The target is a DUF4145 domain-containing protein from Enterobacteriaceae.

Target sequence: MISAEGLQRLLNLSEPPSDELIDVYLQFSMIFPRVEQSFFGGFAKGEDSLNYARTLLDAGIKVPNELFHDFKQRYILNGDAQERLDALCFGRERDKRGIVNGLQNDAATDLNTMSTVLKIVIRIRNNLFHGNKDAYLFVDSQEQAQLLRWCVRFLQGLLN

Starting minibinder sequence: MSEEEEIRETLEALEEMLEELREELERRAEEDDDDDDDDEETRRLGRNVNAAKIAIILLERYPDAARYVREEITPDNLYEAAWKVFYYAMLE

Modelled complex:
């Protein structure tokens, strides 16, 4: 069984991640590419999230209202939201603006809700695949495991 | 060669490959692409970095699954090799 110290070294973290974080990291990393192949044209781009959302809604996929609310708490409403939003977007102001606009949209249509969730999940994928950003994702193992668990449940729902 | 030696050699090769991929990814980031999400080469390298991490984690966690991957692992097949290790690990 892979050790937390092994994963710490592999991901260049300042402290070992929990077993739960390791497990959900593996699940996310294996699931996202399958969803990507099925629904996101083989390589997901955040700028195409509206098109992806339309496709998913036309296919009858349920609107992820609970996840949208959780993301709004995490990235807009909670006290550390600005720090988390900055880490999510990592200097990409266009992406940040799109996510903020989507989360604060008073006309919470199904399309806006799905599109915004997709933008956030795609940013999380980008941060995972760019190795130099691993430290920002894994600083608080319990919090990051919760974030990845939310994403995995959403993505699993797309594959049925 | 024993299965333990084969797994160890595969892990060492993957770790070396991961380091080479990370160095290339860092080099491309230094070229200052404002939107690295749209650069297909950078995206491919990032996917290969993550695939190498997954393969290392899976081989350390499920070393028996390595015996089902018979092909030489290269940067071009790394992602598919990681999926094979994951697939066979889940069968056990």
């Amino acid at each position: 069984m892979i050790s937390a110290e092994g994963l710490q070294r592999l991901l260049n973290l300042s402290e070992p991640p929990s077993d739960e974080l390791i497990d959900v990291y593996l699940q996310f990393s294996m699931i996202f590419p399958r969803v990507e192949q099925s629904f996101f044209g083989g390589f997901a781009k955040g700028e195409d999230s509206l098109n992806y959302a339309r496709t998913l809604l036309d296919a009858g996929i349920k609107v992820p209202n609970e996840l949208f609310h959780d993301f709004k708490q995490r990235y807009i409403l909670n006290g550390d939201a600005q720090e988390r939003l900055d880490a999510l977007c990592f200097g990409r102001e266009r992406d940040k603006r799109g996510i903020v606009n989507g989360l604060q949209n008073d006309a919470a249509t199904d399309l806006n809700t799905m599109s915004t969730v997709l933008k956030i999940v795609i940013r999380i994928r980008n941060n995972l695949f760019h190795g130099n950003k691993d430290a920002y994702l894994f600083v608080d193992s319990q919090e990051q495991a919760q974030l990845l668990r939310w994403c995995v449940r959403f993505l699993q729902g797309l594959l049925n | 060669m024993s299965e333990e030696e084969e797994i160890r050699e595969t892990l060492e090769a993957l770790e070396e490959m991961l380091e080479e991929l990370r160095e290339e990814l860092e080099r491309r980031a230094e070229e200052d692409d404002d939107d690295d999400d749209d650069d297909e080469e950078t995206r491919r390298l990032g996917r290969n970095v993550n695939a190498a991490k997954i393969a290392i984690i899976l081989l350390e966690r499920y070393p028996d699954a390595a015996r089902y991957v018979r092909e030489e692992i290269t940067p071009d097949n790394l992602y598919e090799a990681a999926w094979k290790v994951f697939y066979y690990a889940m069968l056990e």

All structures and binding effects described here are computed predictions, not experimental measurements.

## Variant 1: G46Q and R61I

The binder's Gly46 only grazes target Phe129, while its Arg61 rests against target Ile2 and forms a salt bridge with Asp23. Replacing both is predicted to diminish binding. The variant has no reliable modelled pose, so neither change can be singled out.

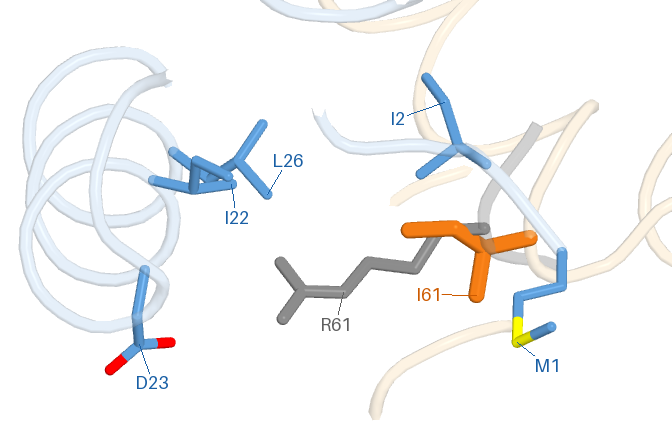
R61I is shown near target Ile2, Ile22 and Asp23, with the old side chain gray, the new one orange and target residues blue. Each close-up shows one of several predicted models, with close polar atoms joined by dashes; some don't hold up in repeat predictions, and the text doesn't count them.

## Variant 2: R22F, D35Q, D37E and A82M

Binder Arg22 hydrogen-bonds to the backbone of target Leu10, and Ala82 brushes target Met30. In the binder's acidic loop, Asp35 and Asp37 pair with target Arg92, and Asp37 also reaches Arg123 and Asn126. Predicted affinity is lower than for the starting design. The binder cannot be placed with confidence, leaving the cause unresolved.

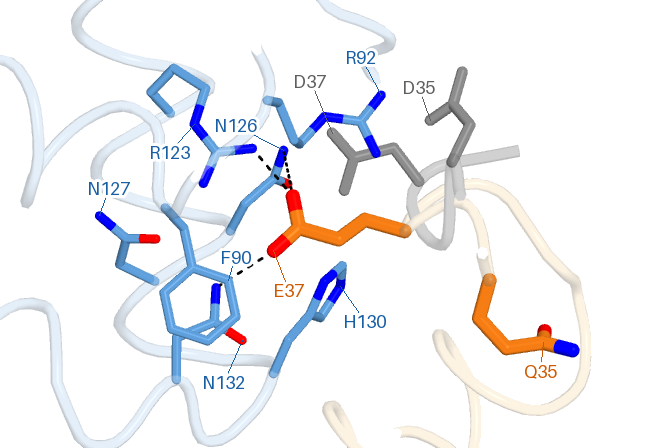
D37E and D35Q are shown with target Arg92, Arg123 and Asn126.

## Variant 3: N50S, I54L, I57M and F86W

Binder Asn50 hydrogen-bonds to target Tyr25 and Ser29. Ile54, Ile57 and Phe86 together cover a mostly hydrophobic target surface that includes Leu7, Leu10, Leu26 and Met30. This variant scores below the starting design. Its pose is uncertain, but reshaping so many neighboring side chains may spoil their fit.

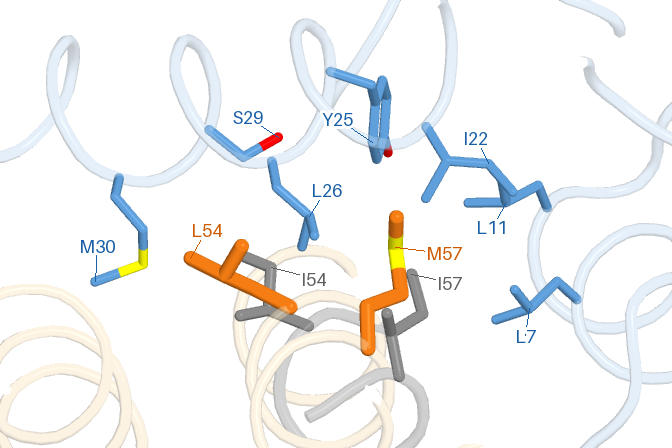
I57M and I54L are shown with target Leu7, Tyr25, Leu26 and Met30.

## Variant 4: R47K and A82G

Binder Arg47 forms a salt bridge with target Glu36, hydrogen-bonds to the Gly42 backbone and lies against Phe43 and Phe129. Binder Ala82 is at the fringe of target Met30. The pair is predicted to diminish binding, again without a dependable pose. Lysine offers fewer hydrogen-bond donors than arginine and glycine can destabilize a helix, so either might contribute.

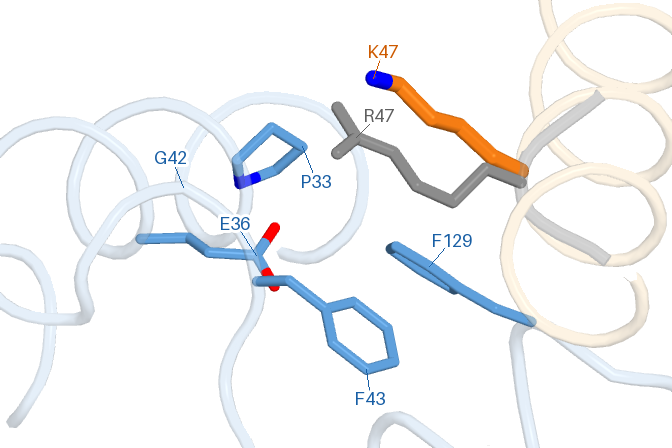
R47K is shown with target Glu36, Gly42, Phe43 and Phe129.

## Variant 5: E60A and F86Y

Binder Glu60 sits against target Ile2, and binder Phe86 against target Met30. Predicted affinity is higher, and this variant becomes the current lead.

Both new residues keep those partners, and binder Ile54 now also meets target Leu26. Alanine removes a charge beside a hydrophobic side chain, while tyrosine preserves the aromatic ring against methionine. Either could account for the gain.

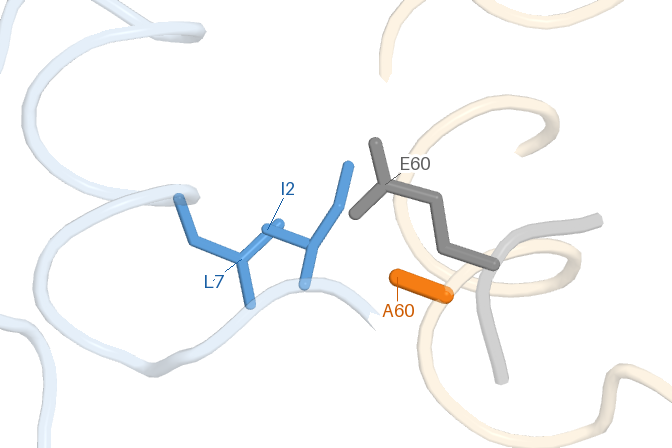
E60A is shown with target Ile2 and Leu7.

## Variant 6: R22E and D38Q

In the current lead, binder Arg22 lies just within reach of target Leu10 and Leu11, and Asp38 skims target Lys45. The variant scores level with the lead, which is retained. Neither new side chain holds a lasting contact, suggesting that the old ones contribute little here.

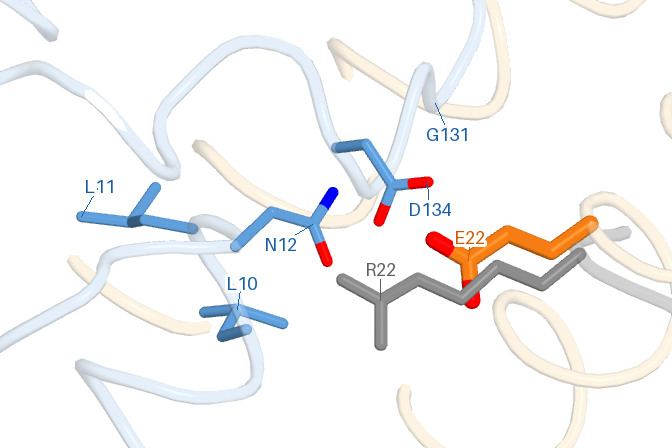
R22E is shown near target Leu10, Leu11 and Asp134.

## Variant 7: R43Y and K53R

Binder Arg43 lies on target Phe43, close to the like-charged Lys45. Binder Lys53 touches target Leu11 and pairs with Asp134. Together the changes are predicted to boost binding, and both pass into the current lead.

Tyr43 hydrogen-bonds to target Glu36 and packs against Phe43 and Arg125. Arg53 gives up the salt bridge but hydrogen-bonds to the backbone of target Leu10 and Leu128. Relief of charge repulsion and the forked arginine head's grip on the backbone are both plausible causes, though they are not separated here.

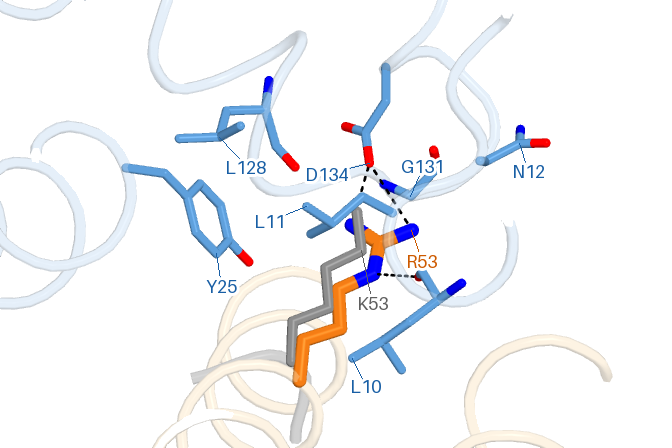
K53R is shown with target Leu10, Leu128 and Asp134.

## Variant 8: D39M and R61I

Binder Asp39 has only a glancing contact with target Phe43. Arg61 now pairs with target Asp19 and Asp23 and leans on Ile22. The variant scores below the current lead.

Met39 settles against target Phe43, but Ile61 loses the salt bridges and hardly reaches Ile22. Both variants carrying R61I fare worse, which suggests that isoleucine suits this spot poorly, although it never appears alone.

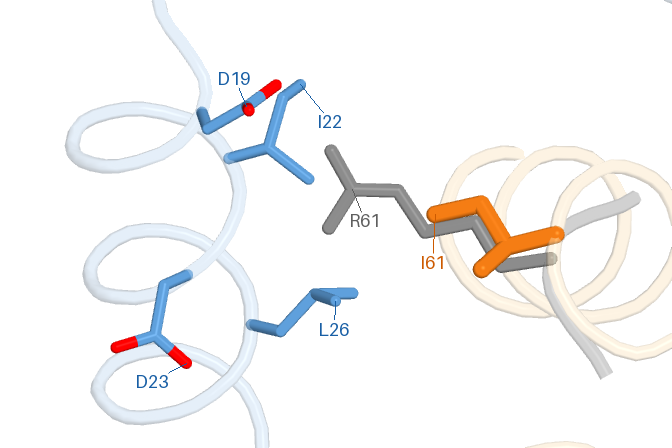
R61I is shown with target Asp19, Ile22 and Asp23.

## Variant 9: L18E and D35Y

Binder Leu18 and Asp35 make marginal contact with target Leu10 and Arg92, respectively. Predicted affinity is essentially unchanged, and the lead stands. Glu18 rests on target Leu10 and Tyr35 grazes target His130, while binder Arg22 and Asp37 lose hydrogen bonds. Small gains and losses may cancel.

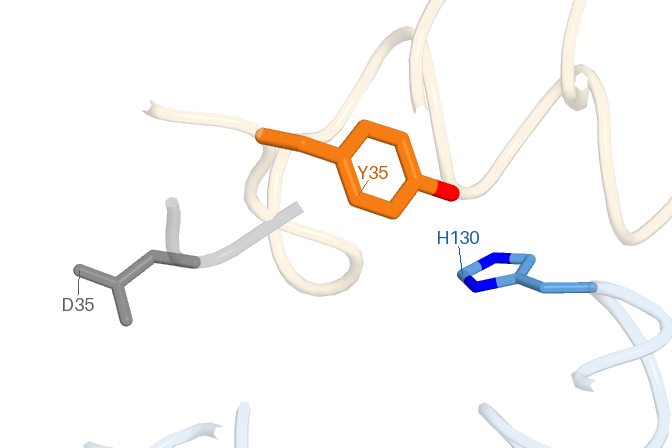
D35Y is shown near target His130, with the old binder laid onto the new pose.

## Variant 10: I54F and A60F

Binder Ile54 nestles among target Tyr25, Leu26, Ser29 and Met30, and Ala60 touches target Ile2. Introducing both rings is predicted to diminish binding.

Phe60 spreads over target Ile2, Ser3, Ala4, Leu7 and Ile22, but Phe54 no longer meets Tyr25. Binder Arg53 and Ile57 also lose interactions with target Leu10. The extra bulk probably shifts the helix, so a broader contact at one position need not mean a better fit.

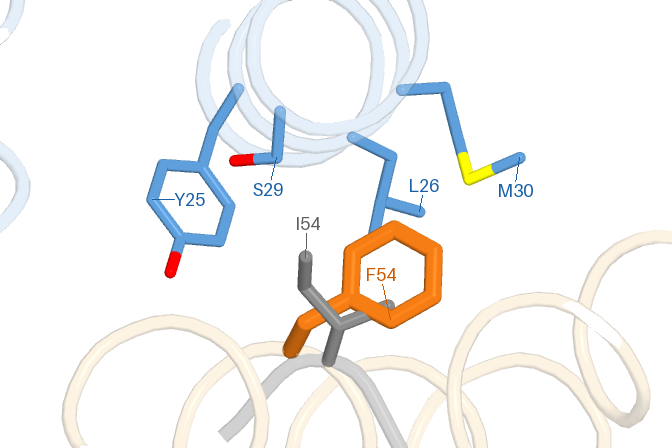
I54F is shown with target Tyr25, Leu26, Ser29 and Met30.

## Variant 11: D37T and T42S

Binder Asp37 forms salt bridges with target Arg92 and Arg123 and hydrogen-bonds to His130, which binder Thr42 touches lightly. The variant scores about the same as the current lead and is not kept.

Thr37 retains only a faint contact with target Phe43, and Ser42 behaves like its predecessor. The Asp37 salt bridges thus seem dispensable, perhaps because charge pairs on a flexible loop compete with water.

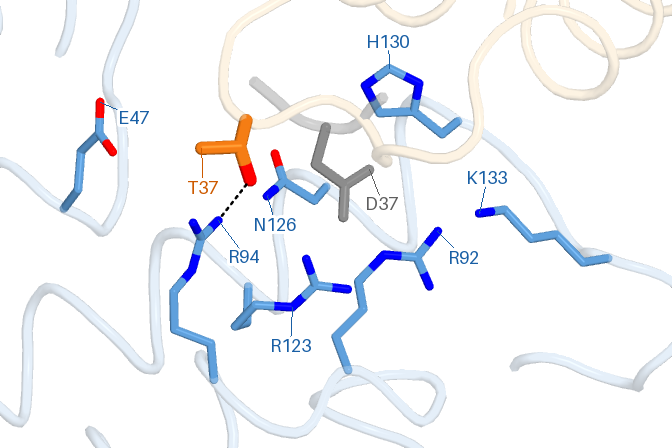
D37T is shown with target Arg92, Arg123 and His130.

## Variant 12: D38E and Y79V

Binder Asp38 lies against target Lys45 and near the like-charged Glu47, while Tyr79 covers target Pro33. The changes have no clear effect on predicted binding, so the lead stays.

Glu38 hydrogen-bonds to target His130, Val79 falls out of contact, and binder Asp37 loses its salt bridges. The loop appears able to exchange partners at little cost.

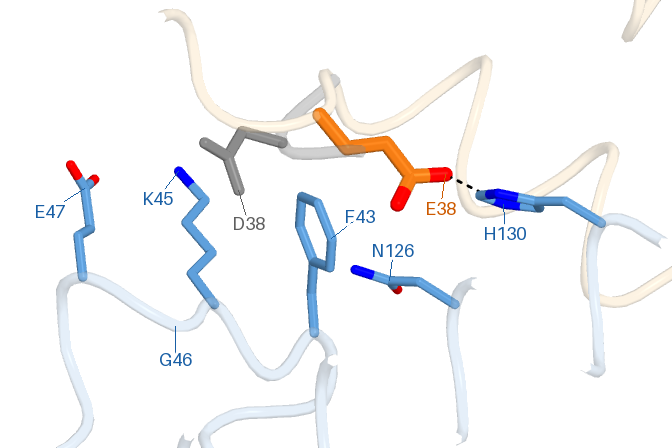
D38E is shown with target Lys45, Glu47 and His130.

## Variant 13: R22K, L25M, I57M and Y79E

Binder Arg22 hydrogen-bonds to the backbone of target Leu10, Leu25 brushes target His130, and Tyr79 sits on target Pro33. Binder Ile57 fits among target Leu7, Leu10, Tyr25 and Leu26. Predicted affinity is lower than the current lead's.

Lys22 pairs with target Asp134, Met25 stays peripheral and Glu79 makes no stable contact. Met57 extends to target Leu11, Ile22 and Phe138 but leaves Leu10, as does the hydrogen bond from binder Arg53. Since earlier changes at 22 and 79 are tolerated, the longer, more flexible Met57 is a reasonable suspect, though an unproven one.

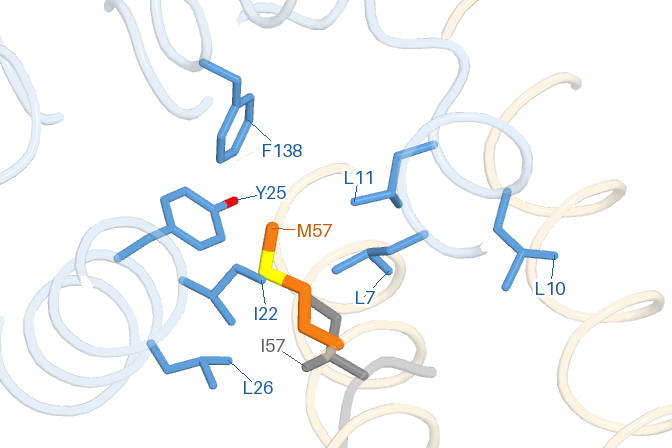
I57M is shown with target Leu7, Leu10, Tyr25, Leu26 and Phe138.

## Variant 14: D36P, D38R, R61M and W83T

Binder Asp36 pairs with target Arg92, and Asp38 sits by target Lys45 and Glu47. Arg61 bridges to target Asp19 and Asp23, while Trp83 lies across target Met30 and Arg34. The variant scores above the current lead and replaces it.

Pro36 packs against target Asn126, Phe129 and His130, and binder Asp33 and Asp34 take over the pairing with Arg92. Arg38 has no persistent partner, and Met61 and Thr83 only skim the target. Proline may stiffen the loop while adding nonpolar contact, and removing Asp38 may ease repulsion, but no single change can take the credit. The Arg61 salt bridges are evidently not essential in this combination.

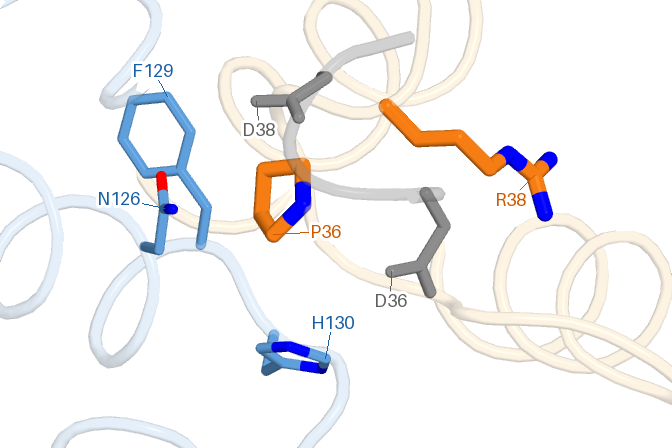
D36P and D38R are shown with target Asn126, Phe129 and His130, with the old binder laid onto the new pose.

## Variant 15: E26W and D39V

Binder Glu26 has no regular target partner, and Asp39 just reaches target Phe43. These changes are predicted to diminish binding.

The new residues' own contacts are much the same and do not explain the drop. Binder Asp33 and Asp34 release target Arg92, and Arg22 loses its hydrogen bond, so the effect may be indirect.

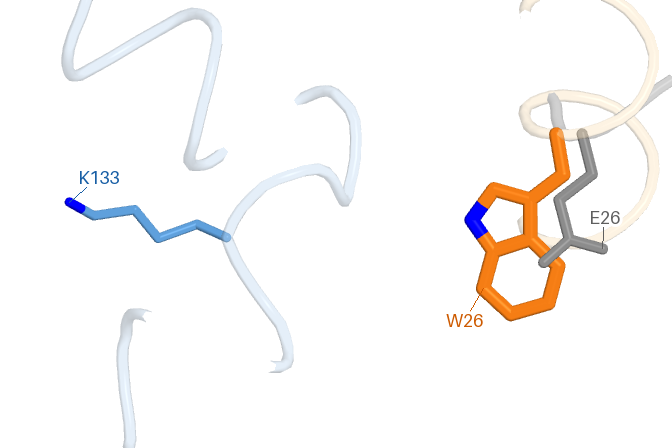
E26W is shown near target Lys133.

## Variant 16: R38D and R47Q

In the current lead, binder Arg38 is free of lasting contacts and Arg47 lies against target Phe129. The variant has lower predicted affinity and is set aside.

Gln47 still meets target Phe129, but Asp38 returns a negative charge to the vicinity of target Glu47, and binder Asp33 and Asp34 part from Arg92. A rearranged loop or the loss of arginine at 47 could be responsible.

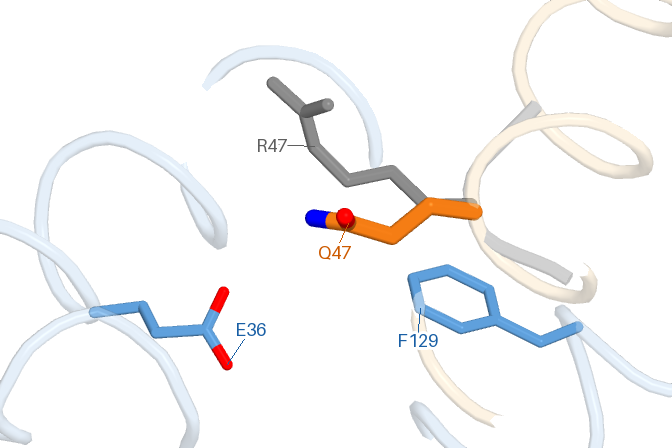
R47Q is shown with target Glu36 and Phe129.

## The resulting design

Variant 14 is the best overall, carrying D36P, D38R, R43Y, K53R, E60A, R61M, W83T and F86Y. Its predicted binding is far better than the starting design's, and its interface is modelled with confidence.

Final sequence: MSEEEEIRETLEALEEMLEELREELERRAEEDDDDPDRDEETYRLGRNVNAARIAIILLAMYPDAARYVREEITPDNLYEAATKVYYYAMLE

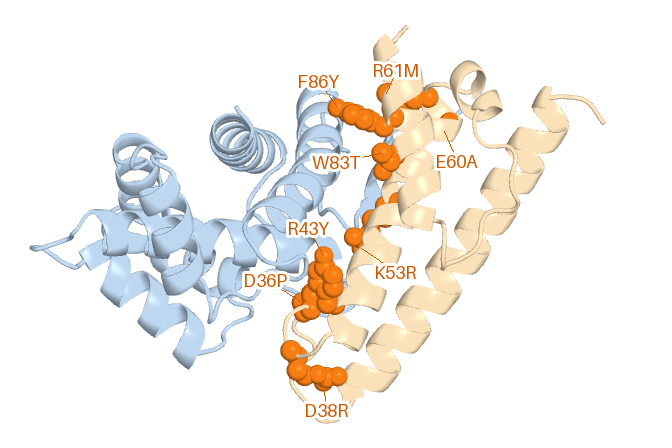
The final complex is shown with the target pale blue, the binder pale orange and side chains that differ from the start as orange spheres.

## What the target wants

The predictions favor a binder helix that fits snugly against target Leu7, Leu10, Tyr25, Leu26 and Met30. Isoleucines at binder positions 54 and 57 form its center, with a small alanine at 60 beside target Ile2 and an aromatic residue at 86 against Met30. Polar groups secure this patch: binder Asn50 bonds to target Tyr25 and Ser29, Arg53 to the target backbone, and Tyr43 to target Glu36. Arginine is best kept at binder position 47, against target Phe129.

In the loop, the favored arrangement places proline at 36 against target Phe129 and His130, with nearby aspartates facing target Arg92 and Arg123. Individual loop salt bridges appear interchangeable, and binder positions 22 and 79 tolerate some variation.

The predictions discourage large rings at both 54 and 60, methionine at 57, isoleucine at 61 and replacement of Arg47. Because every change is made alongside others, these preferences apply most securely to the combinations modelled.